# Reading a nanobody's interface with a Nif11 domain

The starting design is a 117-residue nanobody set against a largely helical patch of a Nif11 domain-containing protein from Desulfobacter. All structures and binding effects here are computed predictions, not laboratory measurements.

Target: MTIQNAINFIRQAQHDNDFRSKLVKADTSQIRQEILDQNDLIFTPEEFEEAYSLTLFKCQHQENADALMAFRMWWIMLYRSPDSGVTSP

Starting nanobody: QVQLQESGGGLVQPGGSLRLSCAASGSSISSYILGWYRQAPGKQRELVAAITRSGRTDYADSVKGRFTISRDNAKNTVYLQMNSLKPEDTAVYYCTALYLMSGERYWGQGTQVTVSS

Backbone model:
Amino acid sequence: MTIQNAINFIRQAQHDNDFRSKLVKADTSQIRQEILDQNDLIFTPEEFEEAYSLTLFKCQHQENADALMAFRMWWIMLYRSPDSGVTSP
Amino acid sequence: QVQLQESGGGLVQPGGSLRLSCAASGSSISSYILGWYRQAPGKQRELVAAITRSGRTDYADSVKGRFTISRDNAKNTVYLQMNSLKPEDTAVYYCTALYLMSGERYWGQGTQVTVSS
């Protein structure tokens, strides 16, 4: 687990539709984690936020910053999704 | 809001060293990602170095091993130690701070660094 893995994840997942599709199709967080592991992209939520902040700091154009902020929201919603569609009471 | 004031720029010979300082006021820097950008005449502004709230650093490839960013939250100051300076390091250096909770970015006025051959 490293911040560099999270940086690499952001870079790959922003621009790779097939990779995003595999992550969305994962039925559980464990399957999603296995997909990340197979790509050497293991990181913690804290490491993701650090990587996001560094990546955002490097954006010089508002368009790229807006896209990155939207990507962060997508990932947060995905990784916080309940397994099998269960919602909390 | 944070206000940023750079200092320490100047004229230096190739191979020399300079230490840039960026004094912050109006807010504690502990809540910000801090860094340095530079802009040479006729070029786009480019990242030099960044330091996160936890102290993790990132550098442009062109300065790795020669420049060191650091932060001193007690003095509300961020530093850029520049060693082994080259003529291509000549630029205006800008201190910048990013507040992650709002996404707002603040810039200093810039300080000139000139490395003459």

Residues are numbered sequentially along each chain, not by an antibody scheme. The nanobody surrounds target F57 with I33 from CDR1, A50 from CDR2, framework residues Y37 and L47, and T96, L98 and R105 from CDR3. Its CDR2 also hydrogen-bonds to target E50 and forms a salt bridge with target K58. Every swap is made in the nanobody, on the best design so far, and judged against that design.

## Around target F57

Problem 1. T52 in CDR2 hydrogen-bonds to target E50 and touches target L54, while L98 in CDR3 rests against target L56 and F57. What do T52V and L98F do together?

Solution. Predicted binding is reduced, and the model cannot place the nanobody reliably. Valine lacks the hydroxyl and phenylalanine adds bulk, so either could be responsible.

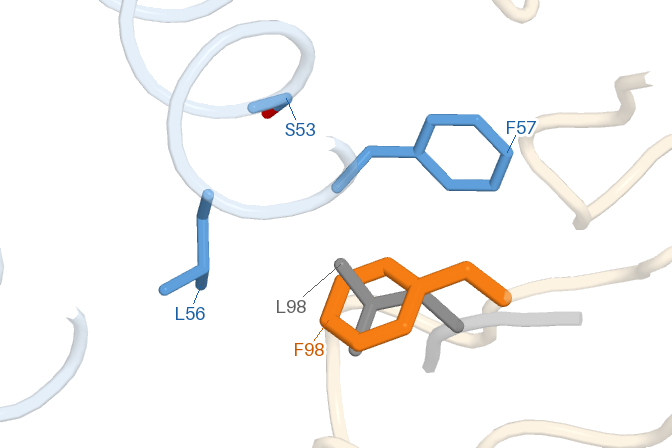
L98F near target S53, L56 and F57, with the old side chain gray, the new one orange and the target blue. Throughout, dashed lines are the polar contacts of just the one model drawn; only those that persist from model to model count as bonds in the text.

Problem 2. G35 in CDR1 only grazes target F57. How does G35N fare?

Solution. It reduces predicted binding and leaves the docking uncertain. The space beside the ring may be too tight for a side chain.

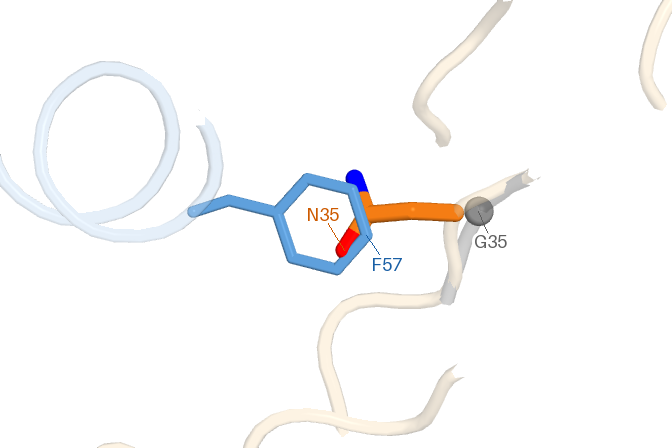
G35N, overlaid on the earlier pose, beside target F57.

Problem 3. R105 in CDR3 lies against target F57 and hydrogen-bonds to its backbone. What follows from R105M?

Solution. Predicted binding is reduced, with no dependable placement. Methionine is long but cannot donate that hydrogen bond, which may be the problem.

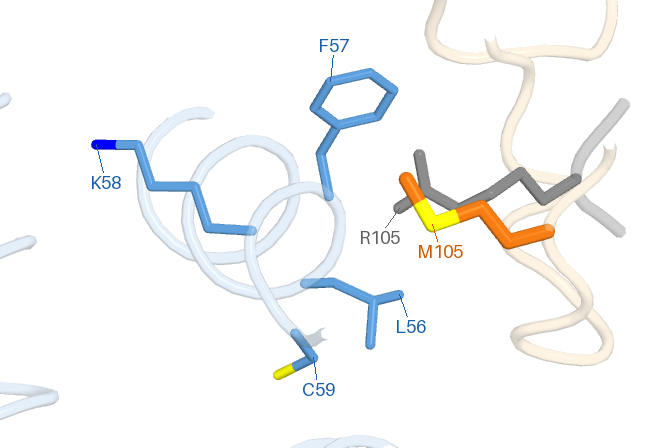
R105M near target L56, F57, K58 and C59.

Problem 4. I33 in CDR1 contacts target S53 and F57. Does I33L make a difference?

Solution. Predicted binding is essentially unchanged, and the swap is not kept. Leucine, of the same size and character, touches the same residues. Nanobody R105 gains a hydrogen bond to the backbone of target C59, without evident benefit.

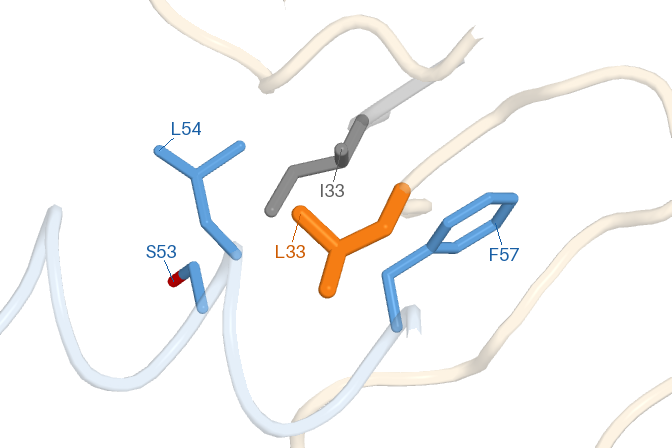
I33L near target S53, L54 and F57.

Problem 5. What happens with G35T, where glycine skims target F57?

Solution. Predicted binding is reduced, and no trustworthy arrangement emerges. Threonine, like asparagine, probably crowds the ring.

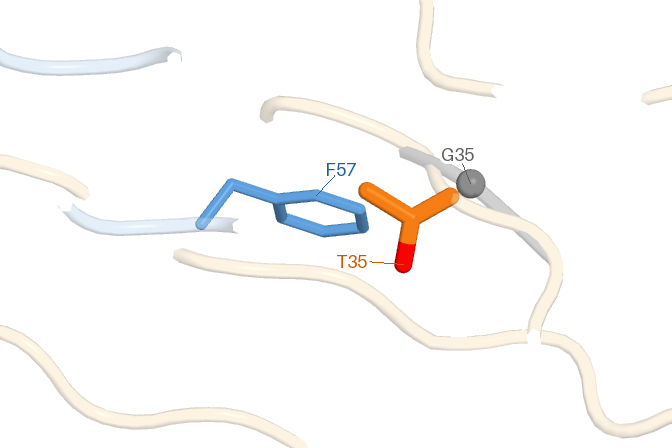
G35T, overlaid on the earlier pose, beside target F57.

Problem 6. R105 touches both the side chain and backbone of target F57. What does R105Q do?

Solution. This swap reduces predicted binding and leaves the placement in doubt. Glutamine can donate hydrogen bonds, so arginine's reach or positive charge seems to matter too.

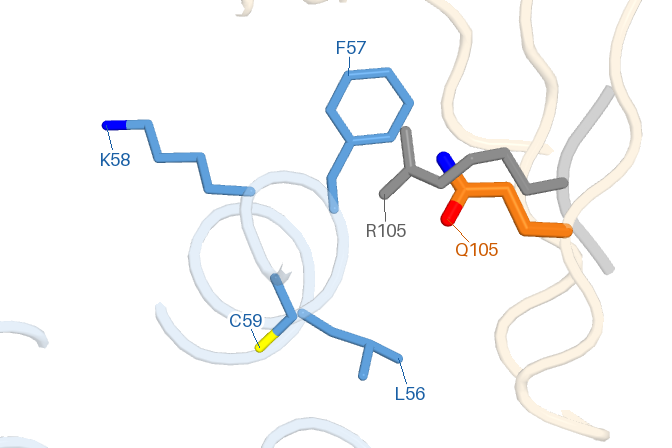
R105Q near target L56, F57, K58 and C59.

Problem 7. G35F puts an aromatic ring where glycine brushes target F57. What results?

Solution. Predicted binding is reduced, again without reliable docking. Polar and aromatic replacements both fare poorly, suggesting that glycine's value is the room it leaves.

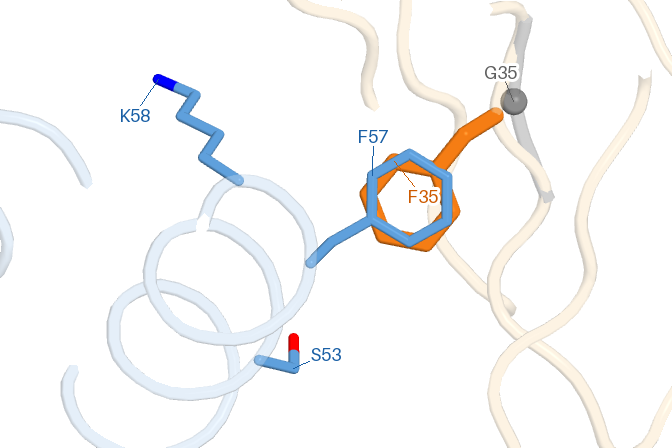
G35F, overlaid on the earlier pose, near target S53, F57 and K58.

Problem 8. I33 still sits against target S53 and F57. How does I33T compare?

Solution. Predicted binding is improved, and I33T is carried forward. Threonine keeps the F57 contact and drops the one with S53. Since leucine made no difference, a smaller, more polar side chain may suit this spot.

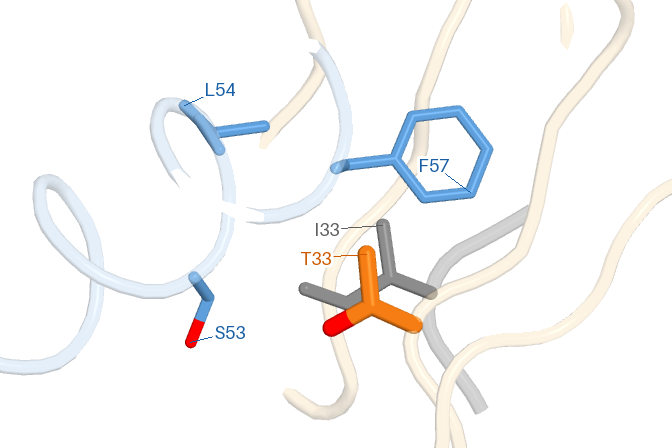
I33T near target S53, L54 and F57.

## The loops along the target helix

Problem 9. M101 in CDR3 has no consistent contact with the target. What is the effect of M101A?

Solution. Predicted binding is about the same, and methionine stays. Alanine makes no lasting contact either.

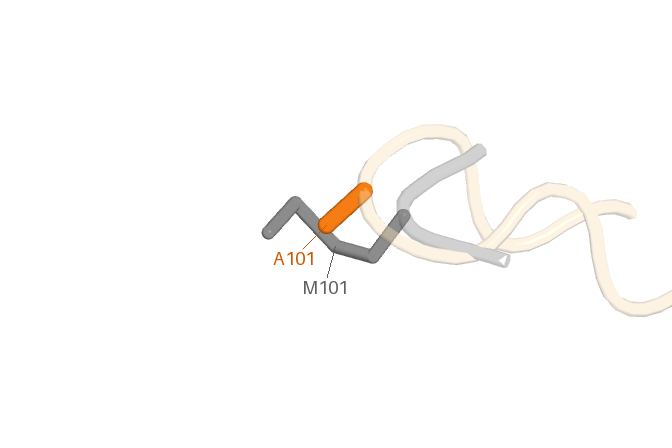
M101A, with no target residue close enough to draw.

Problem 10. L34 in CDR1 has only marginal contact with target F57. What about L34I?

Solution. The swap leaves predicted binding practically unchanged and is set aside. Isoleucine is just as peripheral.

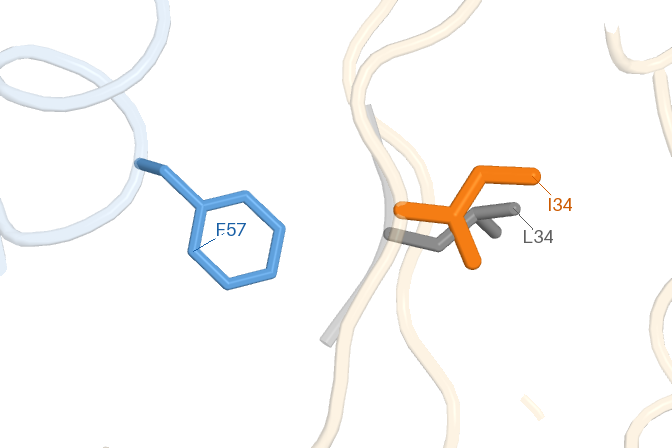
L34I near target F57.

Problem 11. L100 in CDR3 now leans on target Y52 and S53. What does L100P do?

Solution. Predicted binding is greatly improved, and the swap is kept. Proline retains both contacts and adds a hydrogen bond from its backbone to target Y52, while nanobody M101 now meets target R72. Proline's ring restricts the backbone, so it plausibly holds CDR3 in a shape that fits.

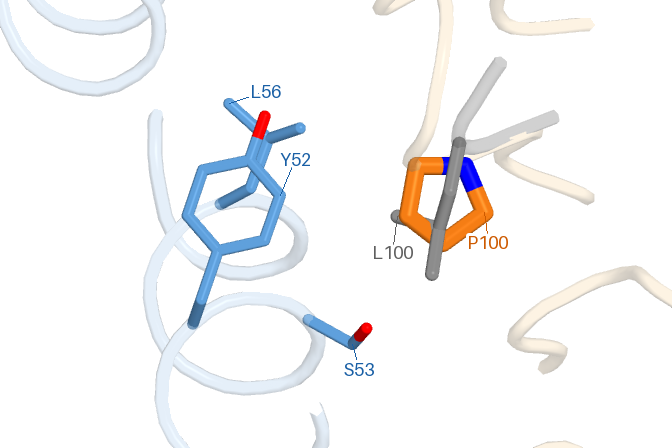
L100P near target Y52, S53 and L56.

Problem 12. S54 in CDR2 hydrogen-bonds to target E50. How does S54R fare?

Solution. Predicted binding is roughly unchanged, so serine remains. Arginine loses the hydrogen bond but touches target E50 and forms a salt bridge with target E46. The gain and loss may cancel.

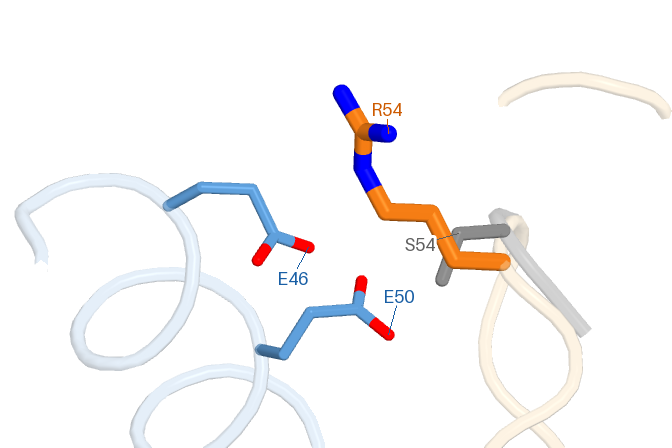
S54R near target E46 and E50.

Problem 13. In CDR3, S102 grazes target M69, and G103 grazes target L56 and M69. What comes of S102T with G103R?

Solution. The pair reduces predicted binding. Threonine finds no stable contact, while arginine presses against target L56, D66 and M69 and forms a salt bridge with D66. These added contacts do not explain the decline. Losing glycine's flexibility might, but neither swap is tested alone.

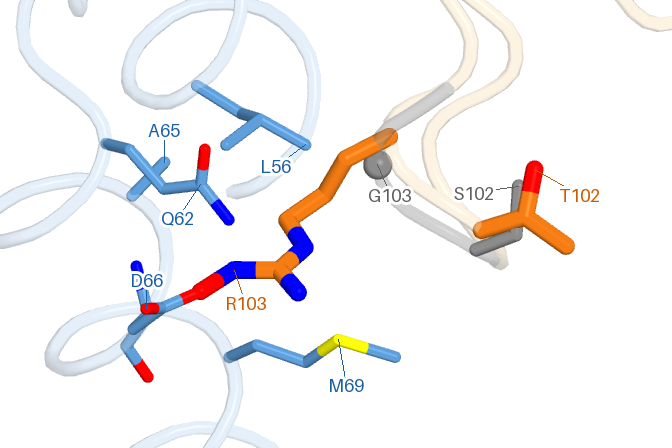
S102T and G103R near target L56, Q62, A65, D66 and M69.

Problem 14. In CDR2, S54 hydrogen-bonds to target E50, and R56 touches target I3 and E50. What do S54G and R56I do together?

Solution. Predicted binding is improved, and both are carried forward. Glycine bonds to target E50 through its backbone, and isoleucine keeps only the contact with target I3. Glycine may ease the loop's turn, and isoleucine may suit a nonpolar neighbor, but the credit cannot be divided.

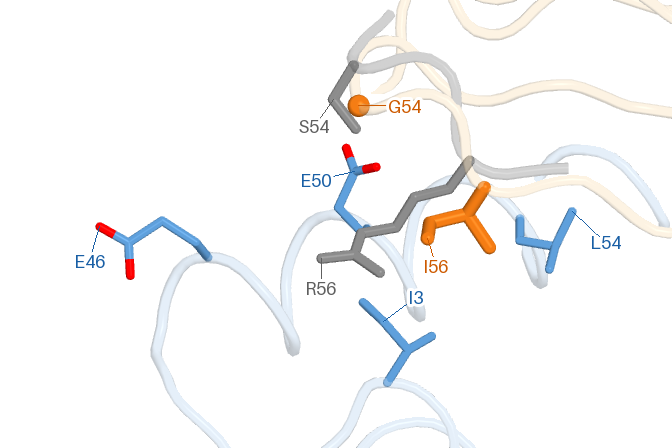
S54G and R56I near target I3, E46, E50 and L54.

## Polar contacts and loop backbones

Problem 15. D58 in CDR2 forms a salt bridge with target K58, and G103 in CDR3 skims target L56 and M69. What follows from D58P with G103T?

Solution. Predicted binding is sharply reduced. Proline gives up the salt bridge and touches target L54, while threonine contacts target L56, A65 and M69 and hydrogen-bonds to target Q62. Nanobody Y37 also loses contact with target Q60. The missing charge pair, a backbone strained by proline, or the loss of G103 could each contribute.

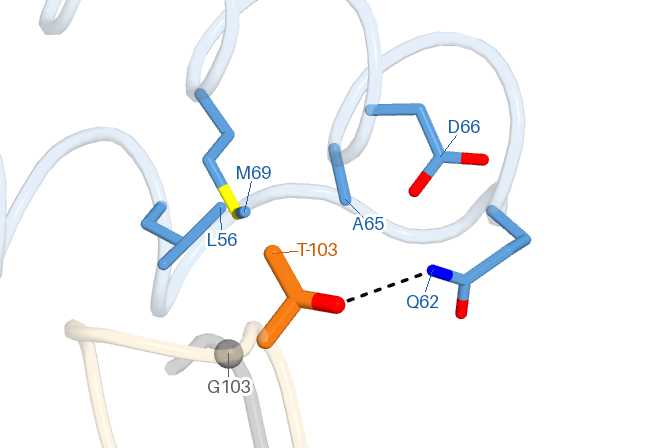
G103T near target L56, Q62, A65, D66 and M69.

Problem 16. T52 in CDR2 hydrogen-bonds to target E50 and nestles against target E50 and L54. What does T52A do?

Solution. It reduces predicted binding. Alanine keeps only the L54 contact. Nanobody T33 now touches and hydrogen-bonds to target S53, and nanobody I56 reaches target L54, but these do not compensate. The hydroxyl's bond to E50 probably matters, which also fits step 1.

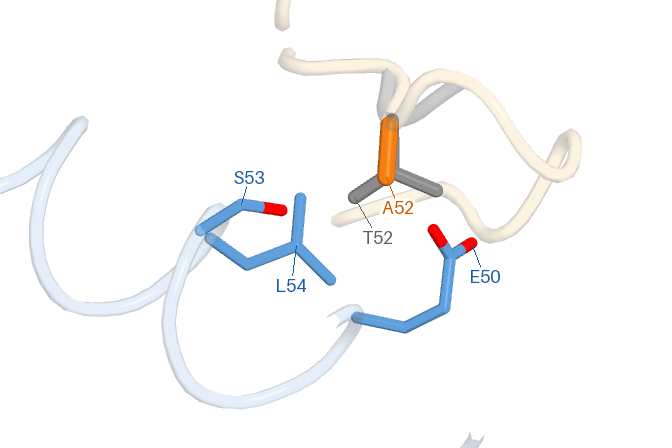
T52A near target E50, S53 and L54.

Problem 17. P100 in CDR3 touches target Y52 and S53, and its backbone bonds to Y52. How does P100M compare?

Solution. Predicted binding is reduced. Methionine contacts target E49 and S53 but loses Y52, and nanobody M101 leaves target R72, although nanobody T33 gains a hydrogen bond to target S53. Both leucine and methionine trail proline, which points to loop shape more than hydrophobic bulk.

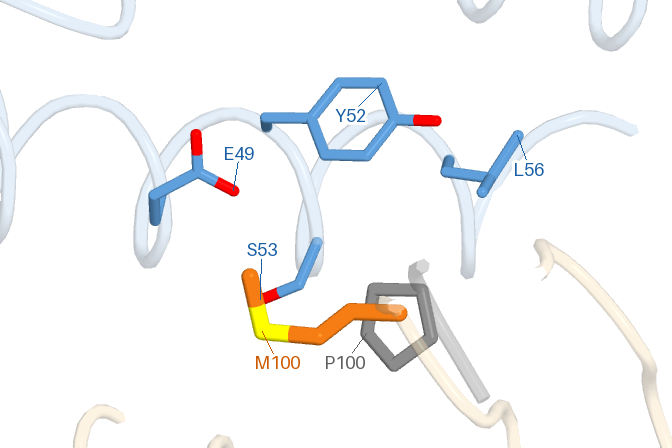
P100M near target E49, Y52, S53 and L56.

Problem 18. G55 in CDR2 makes only glancing contact with target E50. What is the effect of G55A?

Solution. Predicted binding is virtually unchanged, and glycine stays. Alanine hardly reaches the target either.

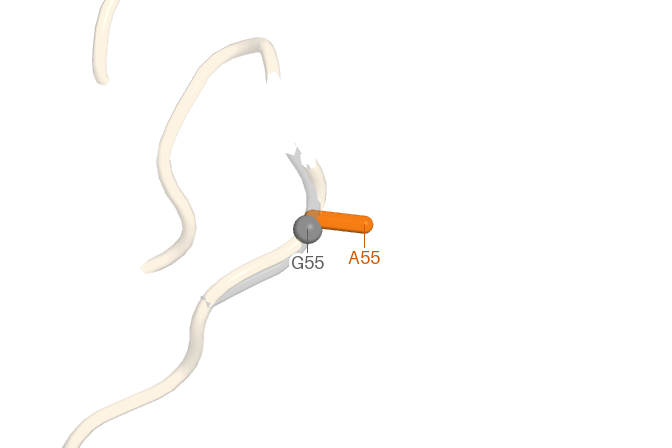
G55A, with no target residue close enough to draw.

## The whole interface

The best design comes from step 14 and carries I33T, S54G, R56I and L100P. Its predicted binding is greatly improved over the start, and its interface is modelled with confidence.

Final nanobody: QVQLQESGGGLVQPGGSLRLSCAASGSSISSYTLGWYRQAPGKQRELVAAITRGGITDYADSVKGRFTISRDNAKNTVYLQMNSLKPEDTAVYYCTALYPMSGERYWGQGTQVTVSS

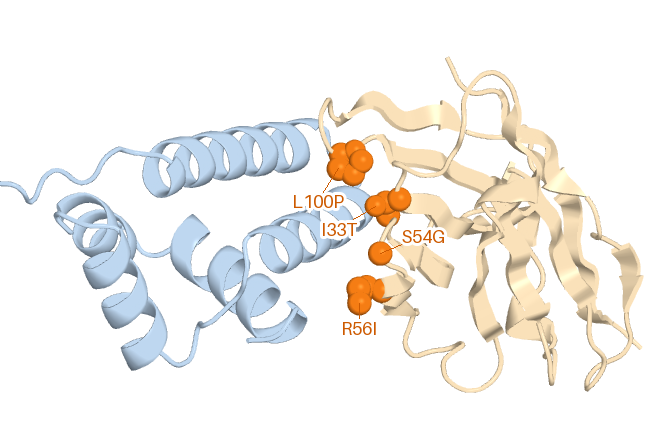
The final complex, with the target pale blue, the nanobody pale orange and the changed side chains as orange spheres.

The predictions favor a close enclosure around target F57, made by nanobody T33, Y37, L47, A50, T96, L98 and R105. Within it, they prefer small, polar threonine at 33, glycine at 35, and arginine at 105, which hydrogen-bonds to the backbone of target L56 and F57. Nanobody Y37 also bonds to the F57 backbone.

Along the helix, they favor proline at nanobody position 100 against target Y52 and S53, and a hydroxyl at nanobody position 52 for target E50. Nanobody G54 and I56, facing target E50 and I3, are supported as a pair. Keeping nanobody D58 opposite target K58 and glycine at nanobody position 103 looks prudent, though these were changed only alongside other swaps.

The predictions argue against filling the space at nanobody position 35, replacing nanobody R105 or P100, or removing the hydroxyl of nanobody T52. Extra contacts alone are a poor guide, since the designs that add salt bridges to target E46 or D66 show no gain in predicted binding.